The target is a bacterial quercetin 2,3-dioxygenase C-terminal cupin domain-containing protein.

Target sequence: MVPDREGIAPRYEQKTFPDADKRGRLRLVGSSDGRDGSVVIHQDVELFAAILNAGEQVTLPLSTGRKAWLQVVRGTVAMNGQELDVGDGAAIEGEPTLTATAKVDGTEILVFDLP

Starting antibody Fv, numbered sequentially along each chain: VH: DVQLQESGPSLVKPSQTLSLTCSVTGDSIKNKGWSWIRKFPGNRLEYMGYVSIAGNPEYNPSLKSRISITRDTSKNQYYLDLNSVTTEDTATYYCANKTGTYWGQGTLVTVSA VL: DIVLTQSPATLSVTPGNSVSLSCRASQSIDNFLHWYQQKSHESPRLLIKYATTRLSGIPSRFSGSGSGTDFTLSINSVETEDFGMYFCQQALKRLRTFGGGTKLEIK

Structure prediction before any mutation:
């Protein structure tokens, strides 16, 4: 569950990130300092987006003490042993890595790296 | 592998509550969303609702106010309660994971005086 | 609410012939449509997910096509084991809905 925290998702949507940058990988689209062309978020959060075809996998290493939240925008994802359907979200805590594998072409996810 | 088994009464009287249990083996129920579906005489399927991977339910509007879907992660079970049944609720009831790859065998429930 | 209309309601076929089953959605559901088979006294079986993707173990004579509002399940060279009910289901929304079904029966 990652609510609309001070409009993070709307601010991401206001800036265009080419699909090619998000295909098969997690693209940083929001950060506290705007690194790598990401949208500046005034919170201790990093936001990633990916567009995945069936069988494609992405990973996000997590620093000690940080959490992650994965939100399925479209499609179906297996994440760390969990089956996530459209509209689902799930948290990862206390693990060194978030691993997500798409189950259908055109799967779209958002991943939040959180304190 | 993942297996699902429905259990509960086969006969329920009108106005009572129909209560069914789905027992899941081969995976933790925390790892998936879970649905209830029923098949009426005449071969029509109705999606009744689900409980999400986060434990949040959502119900078919035609059944709202009468339906409850809950889960017990310690027993690895999830449940259907359907209140105020009528003979029109006579059906075969199935549990399934939300993506539809695993189904129970189904249990026929007859609502009759 | 998304309504799925399946046609025909009943389809009689001689084994060895090919058939097509139709599912029409009341609004666009992109490719978020599943096909299920249900034989007598069995649970539904997912055949095709996301309009075109056949599940592992499903015979290659089954195929799905379409997008948007019009979808087709094709069975090439029907076998006697294929007789039964076929249902489409939309998976665009968290709450699924099913079509009314097509009964495939021996001619």

All structures and binding changes here come from a computer model's assessment of each variant's interface, not from measurement.

## Design 1

The first edits are heavy T99S + light D30L + light F32Y. Heavy T99 hydrogen-bonds to target E83, light D30 forms a salt bridge with target R74, and light F32 lies against target R74 and G75.

Predicted affinity decreases sharply, and the model cannot place the antibody reliably. Leucine cannot pair with arginine's charge, one possible cost among three simultaneous changes.

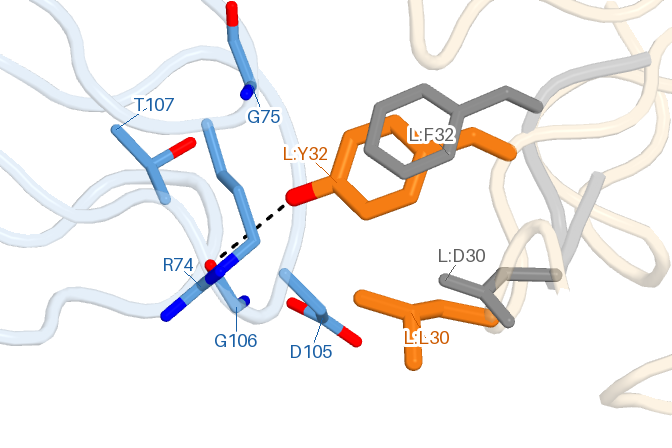
Light F32Y and D30L near target R74 and G75, with old side chains gray, new ones orange and target residues blue. The close-ups each come from a single predicted structure, whose polar contacts are dashed; the text goes by what most predictions agree on, which may be fewer bonds.

## Design 2

Heavy T99S + light N31P + light K93G again alters the threonine at target E83, along with two residues lacking steady target contacts.

The modelled interface deteriorates badly, with no dependable pose. Proline restricts a backbone and glycine loosens it, so either may disturb its binding loop.

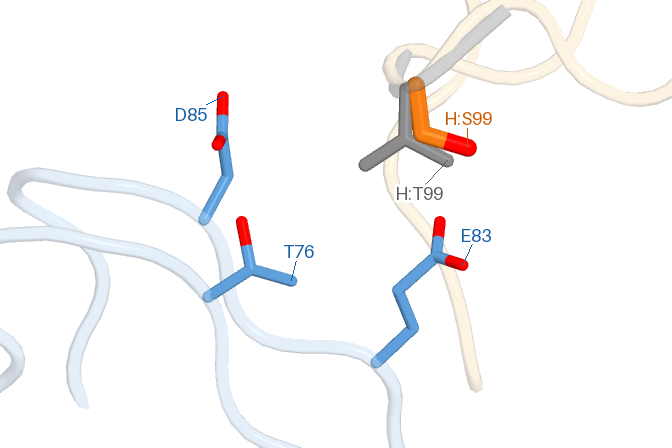
Heavy T99S, superposed, beside target T76, E83 and D85.

## Design 3

In heavy S52D + light Y50H, the serine grazes target D88, while the tyrosine hydrogen-bonds to target T76 and rests on V104.

Predicted binding is reduced, and the docking is uncertain. An aspartate near target D88 could be repelled, although the histidine may also contribute.

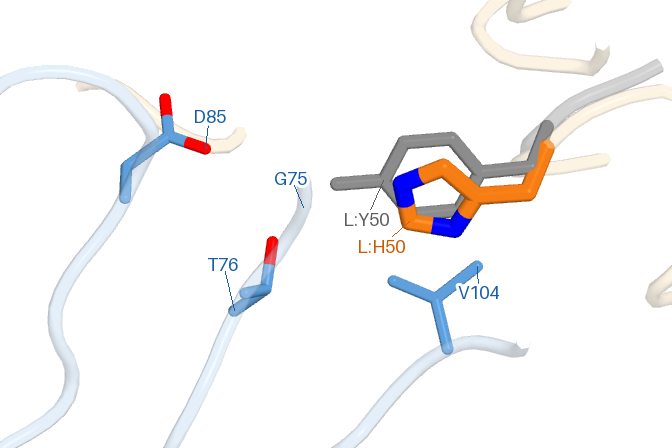
Light Y50H near target T76 and V104.

## Design 4

Next comes heavy N31G + light D30E + light K49L. Heavy N31 touches target Q82 and shares a backbone hydrogen bond with E83. Light D30 pairs with target R74, and the framework residue light K49 brushes target K103.

This combination is expected to reduce affinity greatly, and its pose is unreliable. Glutamate keeps the charge but reaches farther, perhaps misaligning the salt bridge; glycine may loosen heavy CDR1.

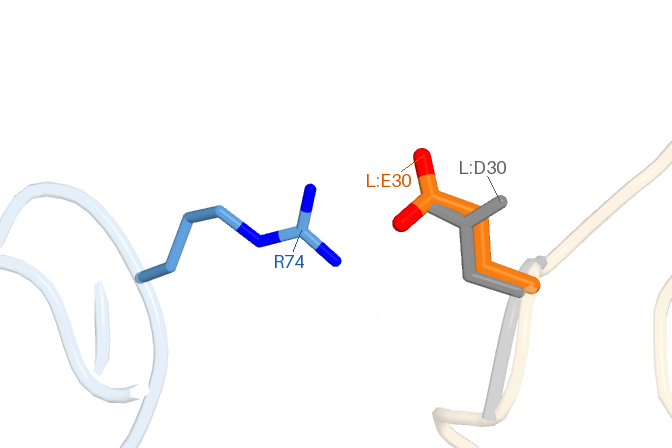
Light D30E, superposed, beside target R74.

## Design 5

Light D30Y + light K49A replaces the acid paired with target R74 and the lysine near target K103.

Predicted affinity falls steeply, with no convincing binding position. Losing the salt bridge is a plausible cause, though the lysine's part cannot be separated.

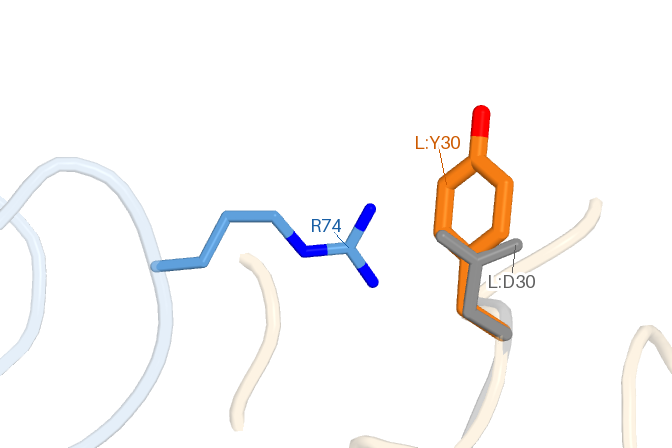
Light D30Y, superposed, beside target R74.

## Design 6

Heavy N31G + light Y50L changes the asparagine against target Q82 and E83 and the tyrosine against target T76 and V104.

The modelled interface deteriorates severely and cannot be described with confidence. Both designs containing heavy N31G fare this way, which casts suspicion on glycine without isolating it.

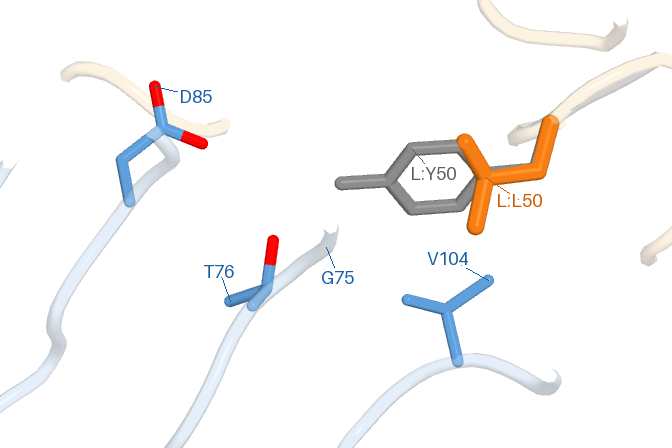
Light Y50L, superposed, near target T76 and V104.

## Design 7

Heavy S52T + light L92I edits two residues that only skim the target, at D88 and V86 respectively.

Predicted binding is reduced, leaving the pose in doubt. Both replacements branch close to the backbone and might crowd their loops, but the contacts offer no clear explanation.

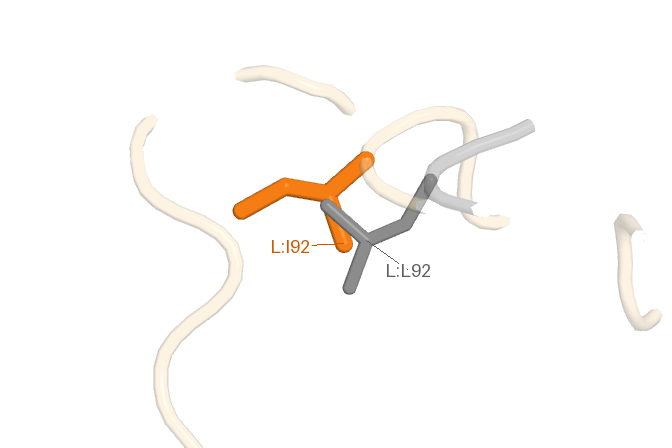
Light L92I, with no target residue close enough to draw.

## Design 8

Heavy K98R + light R96E alters both residues that form salt bridges with target D85.

A large decrease in affinity is predicted, and no trustworthy pose emerges. Arginine preserves one positive charge, but glutamate reverses the other and probably repels target D85.

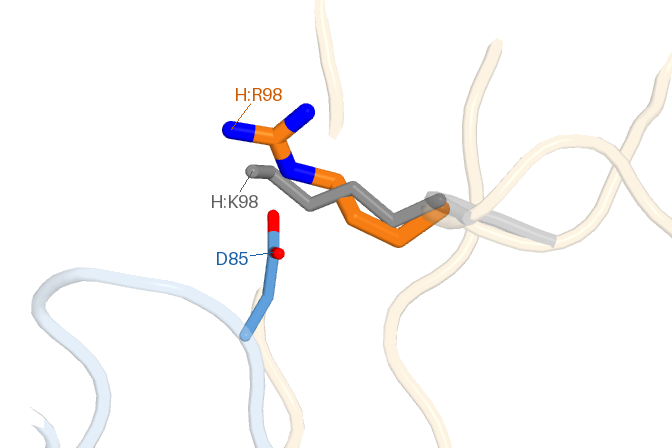
Heavy K98R, superposed, beside target D85.

## Design 9

Heavy N31H + light F32W puts larger rings in place of the asparagine at target Q82 and E83 and the phenylalanine at target R74 and G75.

Predicted binding is strongly reduced, with the antibody's placement unresolved. Light F32 may already fit closely, leaving little room for tryptophan or the earlier tyrosine, though neither is tested alone.

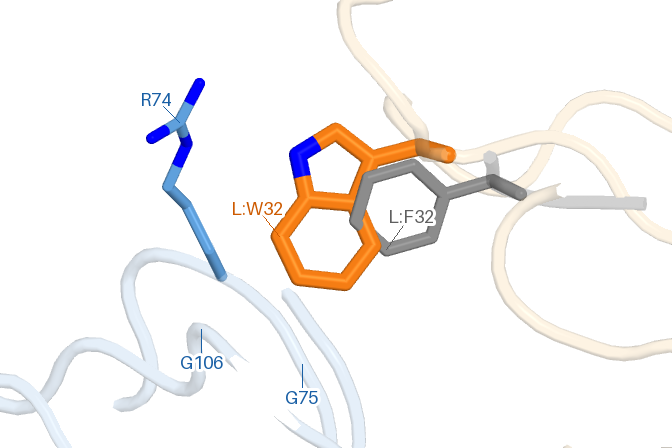
Light F32W near target R74, G75 and G106.

## Design 10

Heavy T99S + light N31P repeats design 2 while keeping light K93. The threonine contacts target E83; the asparagine has no steady partner.

Predicted affinity decreases, again without a reliable pose. The drop is smaller than in design 2, suggesting that light K93G adds a cost there. Serine retains a hydroxyl but lacks threonine's methyl, which may matter for packing.

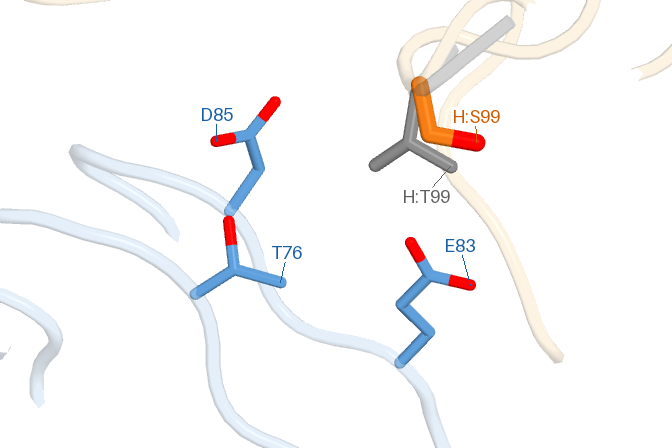
Heavy T99S beside target T76, E83 and D85.

## Design 11

With heavy K32N + heavy I53Y, the edits fall on a lysine lying against target E83 and an isoleucine nestled against target Q82, L84 and D88.

The modelled interface deteriorates markedly, and the docking is unsettled. Asparagine removes a positive charge near an acid, and tyrosine may be too bulky. The starting antibody remains the best design so far.

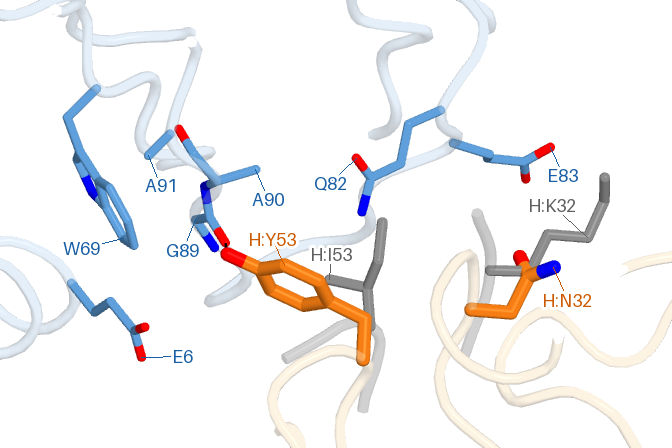
Heavy I53Y and K32N near target W69, Q82 and E83.

## Design 12

Light K93D + light R96K changes a lysine with no steady target contact and an arginine paired with target D85.

This pair is expected to enhance affinity, and both edits carry forward. Light K96 keeps the salt bridge, and light D93 grazes target V86. Heavy K98 trades its salt bridge with target D85 for packing, while heavy K30 and I53 gain backbone hydrogen bonds to target Q82 and D88. The antibody may settle differently, but neither edit can be credited alone.

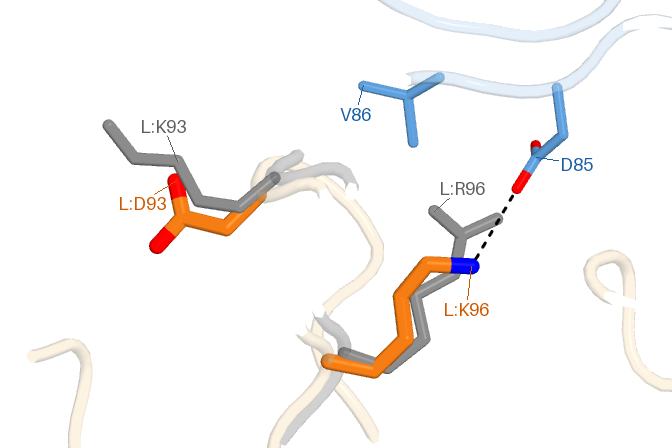
Light R96K and K93D, superposed, near target D85 and V86.

## Design 13

Heavy S52W + light D93Y introduces aromatic rings where serine skims target G87 and D88 and aspartate skims target V86.

Against the best design so far, predicted affinity decreases greatly, and the pose is doubtful. Aspartate, threonine and tryptophan at heavy 52 all accompany losses, hinting that space is limited.

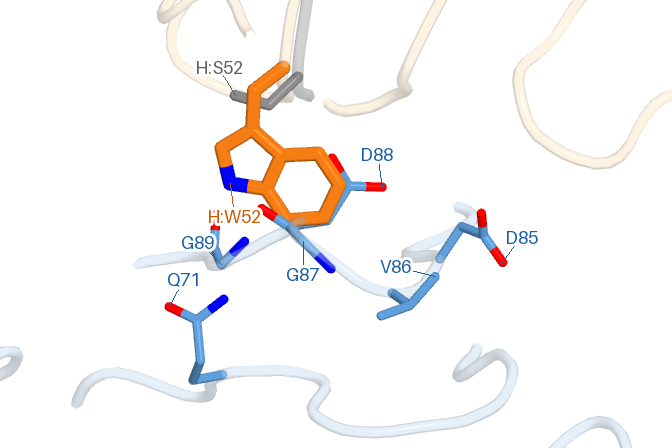
Heavy S52W, superposed, near target G87, D88 and G89.

## Design 14

Heavy S52A + light N31H edits the same serine and an asparagine that now brushes target D105.

Predicted binding is improved, making this the best design so far. Light H31 lies against target D105 and hydrogen-bonds to its backbone, while heavy A52 keeps its slight contacts. Heavy A54 meets target W69, but heavy K30 loses its bond to target Q82, and heavy N31 and K32 lose their hold on target E83. The histidine's added reach and alanine's small size could both help.

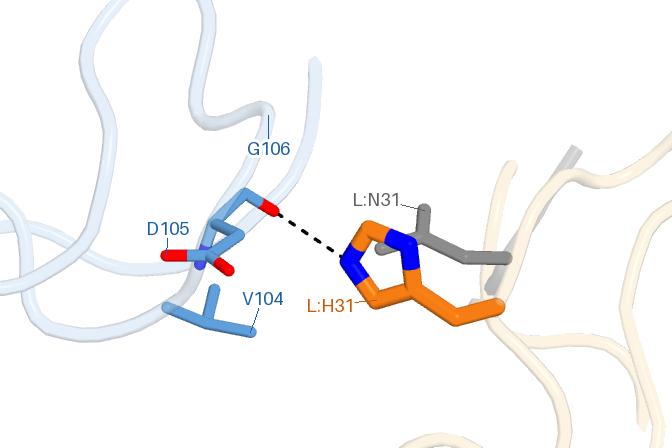
Light N31H beside target V104, D105 and G106.

## Design 15

Light Y50G + light T52S + light A91V removes the tyrosine contacting target T76 and V104. The threonine has no steady partner, and the alanine grazes target V86.

The modelled interface improves, and all three edits are kept. Light G50, S52 and V91 make only slight contacts, with target V104, D105 and V86 respectively. Heavy N31 and K32 regain target E83, and heavy N97 adds a hydrogen bond to it. Heavy I53 loses its bond to target D88, and heavy A54 leaves target W69.

The tyrosine's hydrogen bond thus appears dispensable here. Removing the side chain may let the antibody reseat in a way the earlier histidine and leucine do not, though those designs carry different accompanying edits.

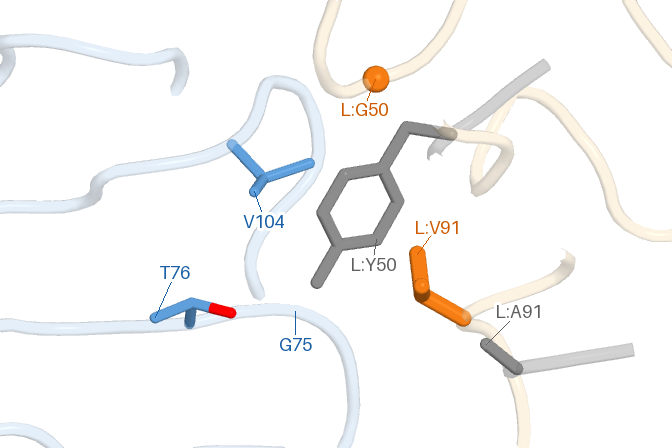
Light Y50G and A91V near target G75, T76 and V104.

## Design 16

Heavy N56L + heavy E58Y + light V91A changes two residues without steady target contacts and reverts the valine near target V86.

Predicted affinity decreases substantially from the best design so far. The edited positions gain no contacts. Heavy K98 adds a salt bridge with target D88, and light K49 meets target V104, but heavy N31, K32 and N97 all lose target E83. That indirect loss may explain the drop.

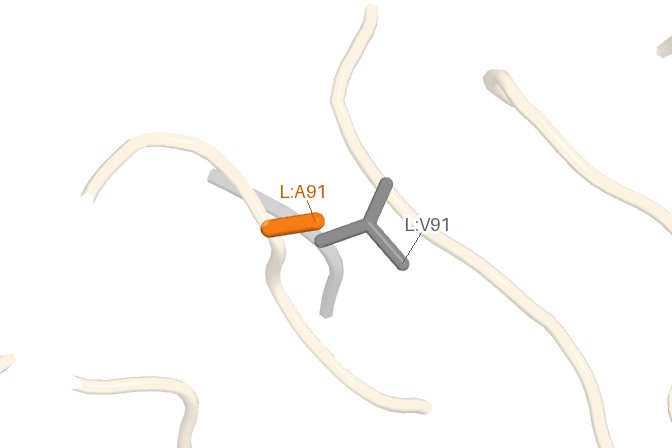
Light V91A, with no target residue close enough to draw.

## What the predictions favor

Design 15 is best overall, with a confidently modelled interface and much higher predicted affinity than the start. It carries heavy S52A and light N31H + Y50G + T52S + A91V + K93D + R96K.

Final sequence: VH: DVQLQESGPSLVKPSQTLSLTCSVTGDSIKNKGWSWIRKFPGNRLEYMGYVAIAGNPEYNPSLKSRISITRDTSKNQYYLDLNSVTTEDTATYYCANKTGTYWGQGTLVTVSA VL: DIVLTQSPATLSVTPGNSVSLSCRASQSIDHFLHWYQQKSHESPRLLIKGASTRLSGIPSRFSGSGSGTDFTLSINSVETEDFGMYFCQQVLDRLKTFGGGTKLEIK

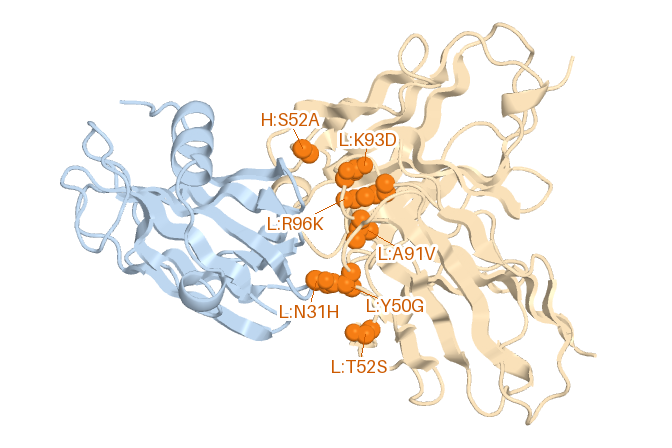
The final complex, with the target pale blue, the antibody pale orange and changed side chains as orange spheres.

The predictions favor positive and polar partners for the target's acidic strand residues. Heavy K98 and light K96 both form salt bridges with target D85 in the final model, while heavy N31, K32, N97 and T99 surround target E83. Target R74 suits a short acid at light 30 and phenylalanine at light 32. Heavy I53 packs against target Q82 and D88, light R94 covers target V86 and G87, and light K49 hydrogen-bonds to the backbone of target K103.

Small side chains appear suitable at heavy 52 and light 50. The predictions disfavor acids facing target D85 or D88, larger side chains at heavy 52, heavy 53 or light 32, and replacing heavy N31, heavy T99 or light D30. Because every design combines edits, these preferences remain inferences.